Designing a nanobody against a CdiI immunity protein

The target is a CdiI immunity protein domain-containing protein from Methylocystis bryophila.

Target sequence: MHTPKEFVTLCRWFHQDCFWGHETGEQAVEAAISNANLSAAELKVVSAYLDELLSGQYKDEQLERIWRKSGAGVSILTEDEGNAAGFLRGLRSMIDDLTRPSAH

Starting nanobody, numbered sequentially along the chain like the target: QVQLQESGGGLVQAGGSLRLSCAASGSTTSSAPVGWYRQAPGKQRELVAVIKEEGDDPADSVKGRFTISRDNAKNTVYLQMDSLRPEDTAVYYCNAMLLDQLFEFYWGQGTQVTVSS

A model of the two together, with the target as the first chain:
Amino acid sequence: MHTPKEFVTLCRWFHQDCFWGHETGEQAVEAAISNANLSAAELKVVSAYLDELLSGQYKDEQLERIWRKSGAGVSILTEDEGNAAGFLRGLRSMIDDLTRPSAH
Amino acid sequence: QVQLQESGGGLVQAGGSLRLSCAASGSTTSSAPVGWYRQAPGKQRELVAVIKEEGDDPADSVKGRFTISRDNAKNTVYLQMDSLRPEDTAVYYCNAMLLDQLFEFYWGQGTQVTVSS
Repeated sequence: MHTPKEFVTLCRWFHQDCFWGHETGEQAVEAAISNANLSAAELKVVSAYLDELLSGQYKDEQLERIWRKSGAGVSILTEDEGNAAGFLRGLRSMIDDLTRPSAH
Repeated sequence: QVQLQESGGGLVQAGGSLRLSCAASGSTTSSAPVGWYRQAPGKQRELVAVIKEEGDDPADSVKGRFTISRDNAKNTVYLQMDSLRPEDTAVYYCNAMLLDQLFEFYWGQGTQVTVSS
């Protein structure tokens, strides 16, 4: 599998210090996405890659390995089955919201 | 799900010591980052110390006085607080850094530390 550079850029913002000072994980993830400073087109590349990762062909351990090799400094693998995929689904949803045309 | 329980708070004289405990139960990983925060009356919650895969990192304000450590066999993180000062008076909270599918950090309920002069 060829990991897009856009995904690597995003993953590097999930370092072990990215969560301090936030009240919720959602706030910390929103900040990481913002800090990566990716364009809408780049975020769509990330979203498409997340679609591939979430195709059902990867176990949590494989998703964790890809995540960490892409530069992330925090684990998304827990003792709970499906947690890595669940996190990545949430990440995809937040990215898709940012690239959705505004209805305001 | 992870549940965190702080203990070890209390009343202590300035210059004294306390050891706080943060016991985790439920679905956890022994390598998860854990942070200790404190909130004094009328102040914002502030980070005190963290322990993570690469080691511990105390905040500058408590450097040299507080030490964070982990006992993986007990699934517990400790905050050893030495040379306590009245300005260390606060509610102390632990927080575990698990990026779960709910996007929630796991917080304890807090333990009160009161340092008398």

All structures and binding effects here come from computation, not measurement.

1. What does E53L/D100E/F105H do to affinity for the target? Result: It lowers predicted affinity, and the starting design stays. There, the binder's Glu53 in CDR2 has no lasting contact, while in CDR3 Asp100 grazes the target's Asn83 and Phe87, and Phe105 rests against its Phe19. The variant cannot be placed reliably. A more polar ring at 105 may suit Phe19 less well, but the swaps cannot be judged separately.

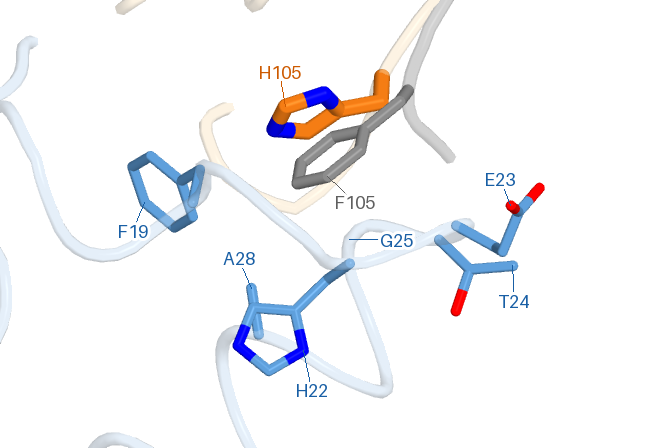
F105H, laid onto the earlier pose, near the target's Phe19 and His22, with the old side chain gray, the new one orange and target residues blue. Only one of the repeated predictions is pictured each time, with dashes for its possible hydrogen bonds; the text goes by what most predictions agree on, which may be fewer bonds.

2. Would S27R/E53Y/L99E help or hurt the interaction? Result: Hurt, by prediction, so we drop it. The binder's Ser27 in CDR1 ordinarily hydrogen-bonds to the target's Asp80. Its Leu99 in CDR3 nestles among the target's Phe19, Val74 and Phe87, with a backbone hydrogen bond to Asn83. The variant has no dependable binding position, plausibly because glutamate brings a charge into that oily patch.

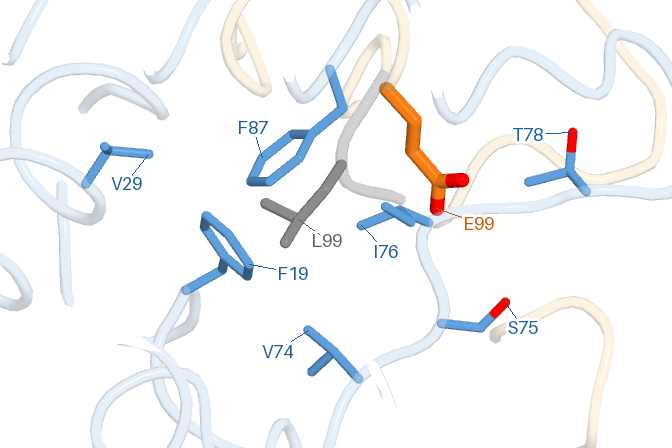
L99E among the target's Phe19, Val74 and Phe87.

3. Would T28Y/D100H/F103A tighten or loosen the grip? Result: Loosen it, in the model, and we keep the starting design. The binder's Thr28 and Asp100 make only glancing contacts, but its Phe103 in CDR3 lies across the target's Gly25, Glu26, Val29, Phe87, Gly90 and Met94. Alanine could cover little of this largely nonpolar surface, which may be why no clear binding arrangement emerges.

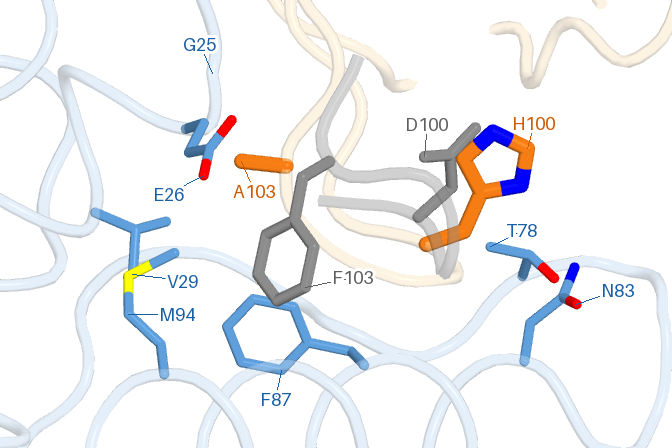
F103A and D100H beside the target's Val29, Asn83, Phe87 and Met94.

4. How does S27E/F103V/F105D affect affinity? Result: Predicted affinity falls, and the swaps are discarded. The variant's placement is uncertain, so we can only reason from the old contacts. Glutamate at binder position 27 could repel the target's Asp80, and aspartate at 105 trades the ring against the target's Phe19 for a charge. We cannot tell what valine at 103 contributes.

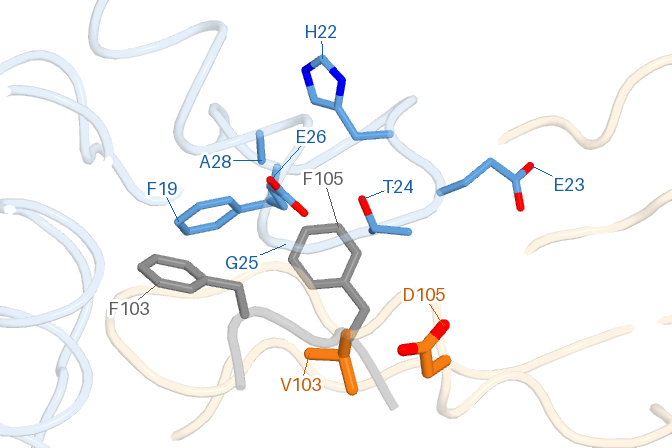
F103V and F105D, laid onto the earlier pose, near the target's Phe19, Gly25 and Glu26.

5. Does V34T/E53G/D100S help or hurt? Result: It is predicted to hurt, and is set aside. The binder's Val34 in CDR1 and Glu53 have no persistent partners on the target, and Asp100 only skims Asn83 and Phe87. Even so, the variant finds no convincing position. The contacts do not explain this.

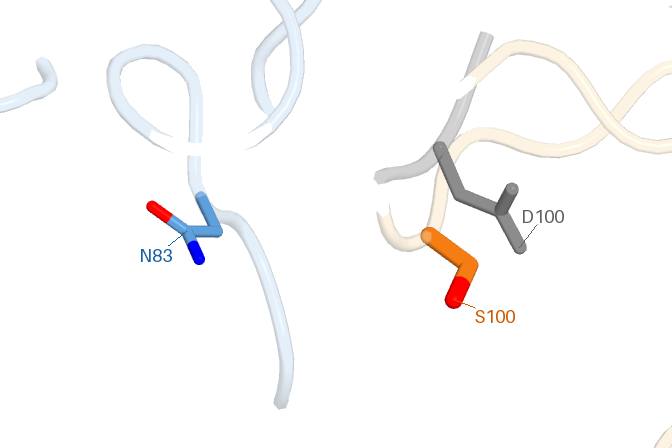
D100S next to the target's Asn83.

6. Would T28R tighten or loosen the hold on the target? Result: Neither, likely: the prediction is about level, so Thr28 stays. This CDR1 threonine just brushes the target's Glu79. With arginine, the binder shifts, forming salt bridges to the target's Glu61 and Glu81, leaning on Leu77 and Thr78, and hydrogen-bonding to the Thr78 backbone. Exposed salt bridges often barely repay the cost of displacing water, which may be the case here.

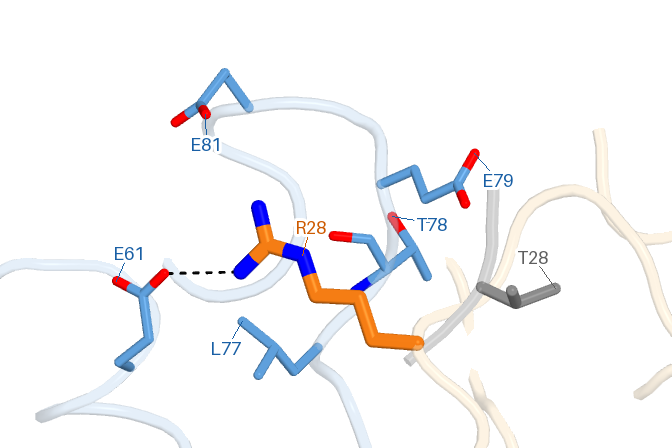
T28R, with the old binder laid onto the new pose, near the target's Glu61, Thr78 and Glu81.

7. What does F105G do to affinity? Result: It lowers it in the prediction, so Phe105 stays. Glycine removes the binder ring that meets the target's Phe19, and the complex can no longer be modelled with confidence. Because this swap stands alone, we can conclude that position 105 matters, probably through lost packing, a floppier CDR3, or both.

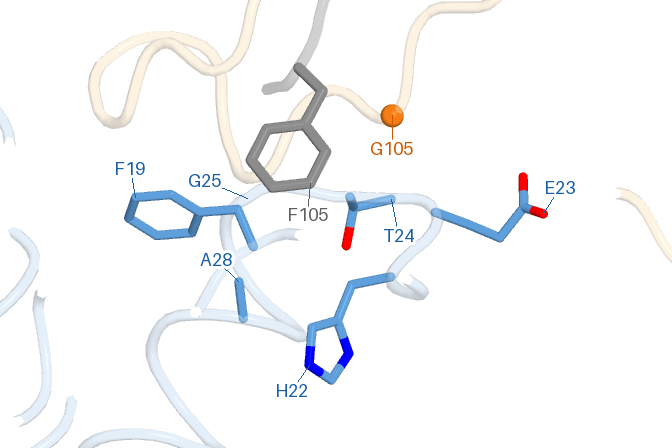
F105G, laid onto the earlier pose, near the target's Phe19, His22 and Gly25.

8. Would L99I/D100R/F103V help or hurt the interaction? Result: Help, according to the model, and this becomes the best design so far. The binder shifts on the target. Its Ile99 meets the target's Ile76 and Phe87, while Arg100 only grazes Asn83 and Phe87, as aspartate did. The smaller Val103 sits against the target's Phe19, Gly25 and Val29. The binder's Leu102 now reaches the target's Gly90 and its Pro33 reaches Gln16, though backbone hydrogen bonds to Asn83 are lost. CDR3 seems to find a better nonpolar fit, but no single swap earns the credit. Notice that F103V was also part of the losing trial 4: its companions matter.

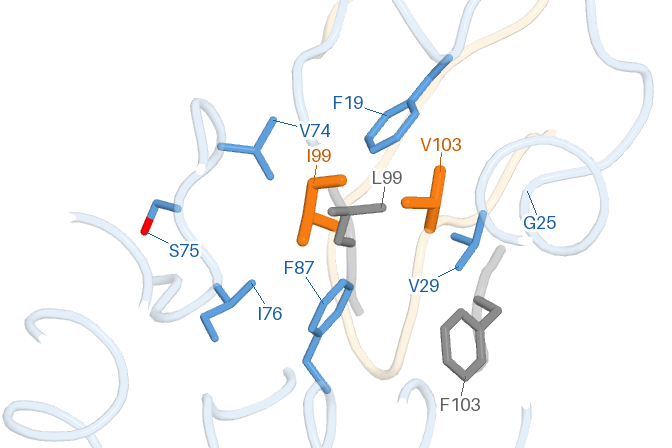
F103V and L99I among the target's Phe19, Val29, Ile76 and Phe87.

9. Does Q101G tighten or loosen the grip? Result: The modelled grip loosens, and Gln101 is retained. Either residue at this CDR3 position makes only faint contact with the target's Gly86 and Phe87, so the contacts offer no explanation. Perhaps glycine leaves the loop too flexible.

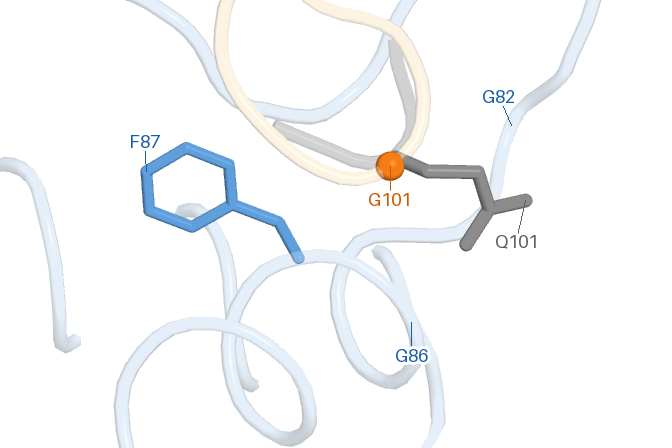
Q101G beside the target's Gly86 and Phe87.

10. What happens to affinity with K52W/M97W/F105R? Result: Predicted affinity drops sharply, and none is kept. In the best design so far, the binder's Lys52 in CDR2 forms a salt bridge with the target's Asp17, and its Met97 in CDR3 presses against Phe19 and Trp20. Its Phe105 covers the target's Phe19, His22 through Gly25, and Ala28. The variant has no trustworthy placement. Crowding at 97 and a charge at 105 are both plausible causes.

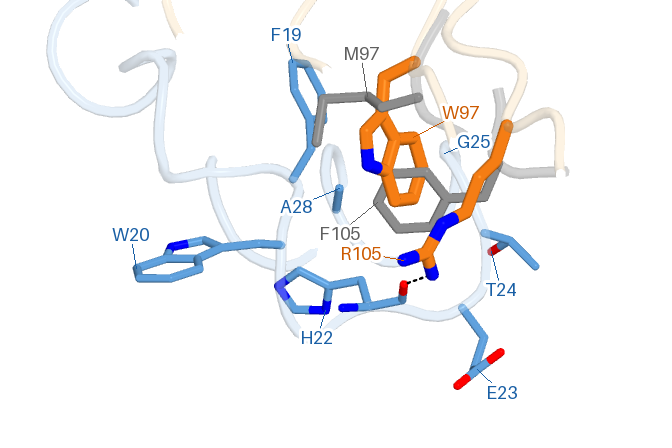
F105R and M97W near the target's Phe19, Trp20 and His22.

11. Would T29S/K52Y/N95S help or hurt? Result: Help, as computed, and all three swaps join the best design so far. The binder's Tyr52 replaces the salt bridge to the target's Asp17 with a hydrogen bond and lays its ring against Gln16. Binder position 29 still has no regular contact, and 95 still only grazes the target's Trp20. Elsewhere, the binder's framework Tyr37 gains a hydrogen bond to the target's His22 backbone, its Phe105 gains Trp20 but loses His22, and its Pro33 leaves Gln16. Tyrosine, offering both a ring and a hydroxyl, is the likeliest contributor, though it is not tested alone.

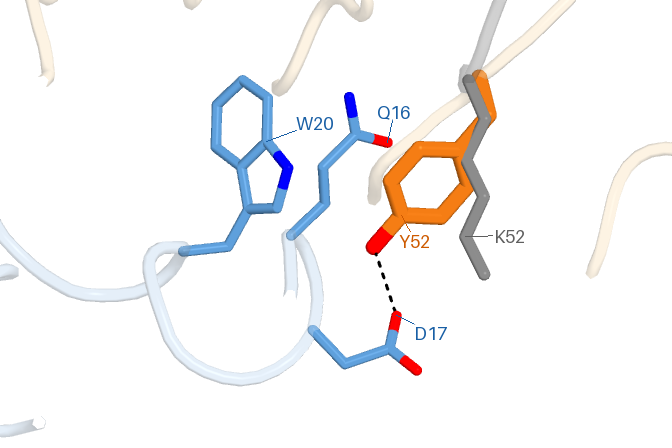
K52Y with the target's Gln16, Asp17 and Trp20.

12. Would L102W tighten or loosen the grip? Result: Tighten it greatly, in the prediction, and Trp102 enters the best design so far. Leucine at this CDR3 position touches the target's Val29, Phe87, Gly90 and Met94. Tryptophan gives up Met94, keeps the rest, and adds Gly25 and Leu91. Glycines leave room on a helix surface, and the broad ring probably fills that room better. Nearby, the binder's Ile99 gains the target's Val74, its Arg100 gains Glu81, and its Phe105 regains His22 while leaving Phe19.

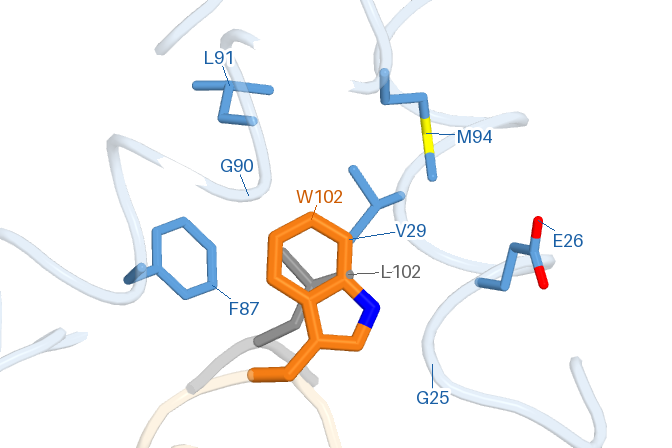
L102W among the target's Gly25, Val29, Phe87, Gly90 and Leu91.

13. What does P33S do to affinity? Result: Predicted affinity is essentially unchanged, so Pro33 stays. This CDR1 proline rests on the target's Trp20. Serine keeps that contact and adds hydrogen bonds to Gln16 and Trp20, while the binder's Ser95 also settles against Trp20. The new bonds may merely replace bonds to water.

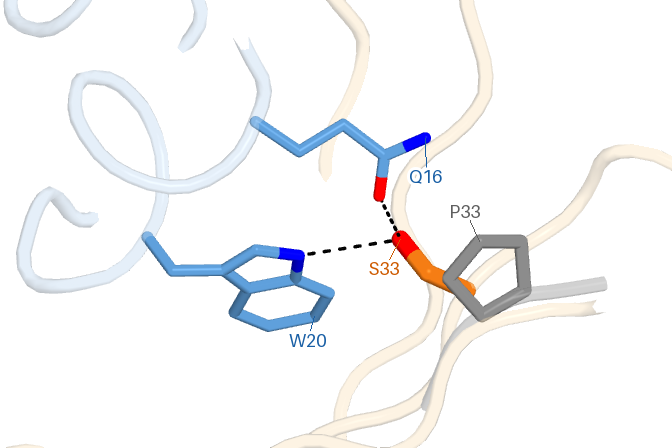
P33S beside the target's Gln16 and Trp20.

14. Would A32I/P33S/D57Y help or hurt the interaction? Result: Neither, really, in the model, and the swaps are not adopted. The binder's Ser33 again touches the target's Trp20 and hydrogen-bonds to Gln16. Binder positions 32 in CDR1 and 57 in CDR2 form no stable contact before or after, so their added bulk presumably has nothing to grip.

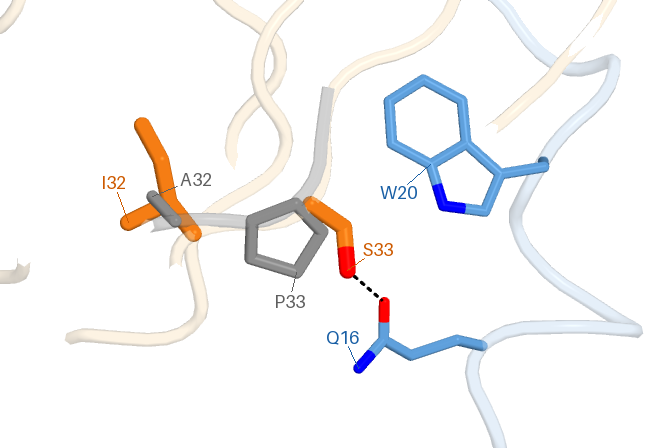
P33S and A32I, with the target's Gln16 and Trp20.

15. Does V34Q/V103E/F105H tighten or loosen the hold? Result: The predicted hold is much looser, and we discard the variant. The binder's Val34 only brushes the target's Trp20, but its Val103 fits against Phe19, Gly25 and Val29, and its Phe105 spans Trp20 and His22 through Gly25. With the swaps, no reliable complex emerges. Glutamate in the nonpolar site at 103 is a likely liability, and histidine may be a poor stand-in at 105.

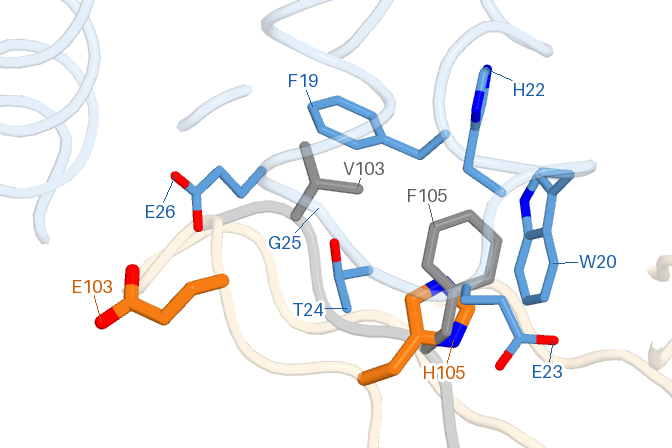
F105H and V103E near the target's Phe19, Trp20 and Gly25.

16. How does V34Y/Y52N/F105Y change affinity? Result: It lowers predicted affinity steeply, and is rejected. The binder's Asn52 merely grazes the target's Gln16, losing tyrosine's packing with Gln16 and Trp20 and its hydrogen bond to Asp17. Its Tyr105 hydrogen-bonds to the target's Phe19 backbone and gains Ala28, but leaves Trp20 and Gly25. Its Tyr34 touches Trp20 as lightly as valine did. The binder's Arg45 gains a salt bridge to the target's Glu23, while its Trp107 loses a hydrogen bond to that residue's backbone and its Val103 loses Val29. The new polar bonds apparently cannot repay what is lost.

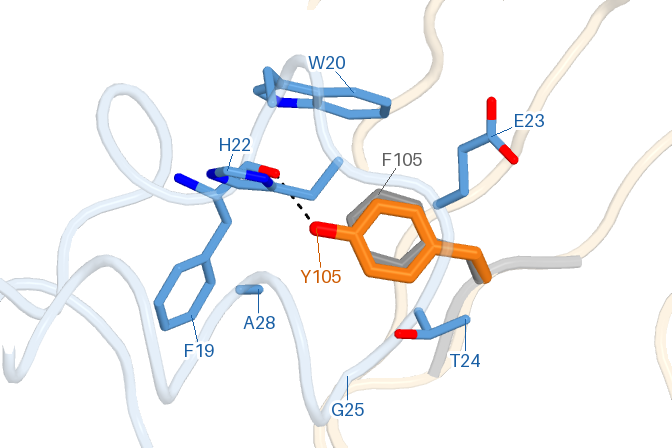
F105Y near the target's Phe19, Trp20, His22 and Ala28.

17. Would V50W/Y52T/V103H help or hurt? Result: Hurt badly, by prediction, so none is carried forward. The binder's Val50 and Tyr52 in CDR2 both lie against the target's Trp20, and the variant cannot be positioned with any certainty. Tryptophan may crowd that spot, threonine probably cannot match tyrosine's reach to Gln16 and Asp17, and histidine brings polarity to the site beside the target's Phe19 and Val29.

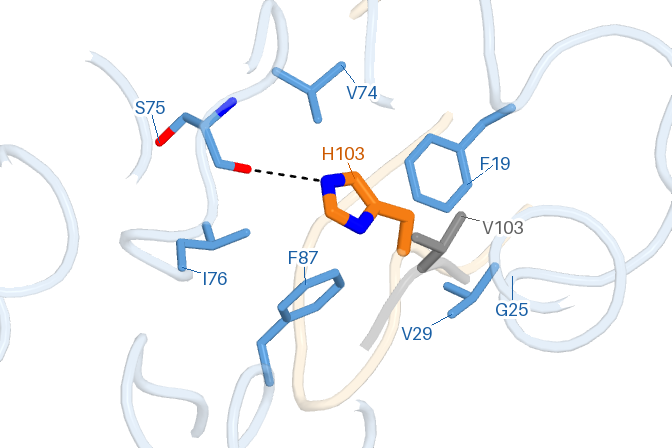
V103H among the target's Phe19, Gly25 and Val29.

The best design overall comes from trial 12 and carries T29S/K52Y/N95S/L99I/D100R/L102W/F103V. It is predicted to bind far better than the starting nanobody, with a confidently modelled interface.

Final sequence: QVQLQESGGGLVQAGGSLRLSCAASGSTSSSAPVGWYRQAPGKQRELVAVIYEEGDDPADSVKGRFTISRDNAKNTVYLQMDSLRPEDTAVYYCSAMLIRQWVEFYWGQGTQVTVSS

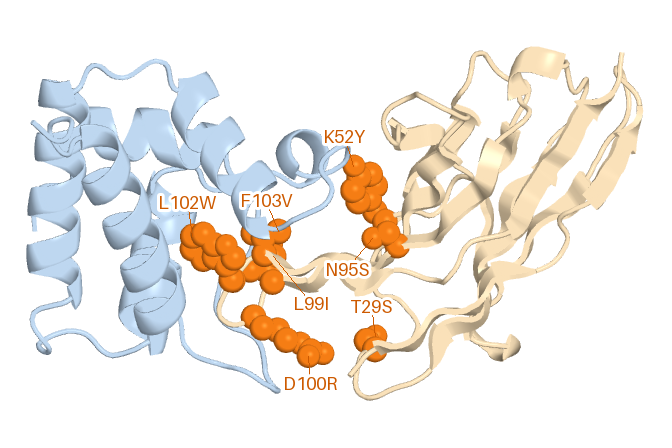
The whole final complex, with the target pale blue, the binder pale orange and side chains that differ from the start as orange spheres.

So what does this target want? The predictions favor a nonpolar CDR3 face. The clearest preference is for a broad aromatic, tryptophan, at binder position 102, against the target's Gly25, Val29, Phe87, Gly90 and Leu91. Beside it, branched hydrophobic residues serve well: Ile99 against the target's Phe19, Val74, Ile76 and Phe87, and Val103 against Phe19, Gly25 and Val29. Phenylalanine is favored at 105, along the target's loop from Trp20 onward, since every variant replacing it fares worse.

The predictions also favor surrounding the target's Trp20 with the binder's Pro33, Tyr37, Leu47, Val50, Met97 and Tyr52, whose hydroxyl can bond to the target's Asp17. The framework takes part too, with the binder's Tyr37 and Trp107 hydrogen-bonding to the target's backbone from Gly21 to Glu23.

They argue against glycine at binder positions 101 and 105. Less firmly, because those swaps come in groups, they argue against charge at 99, 103 or 105, small polar residues at 52, and tryptophan at 50 or 97. Extra salt bridges and hydrogen bonds from CDR1 bring no clear predicted gain.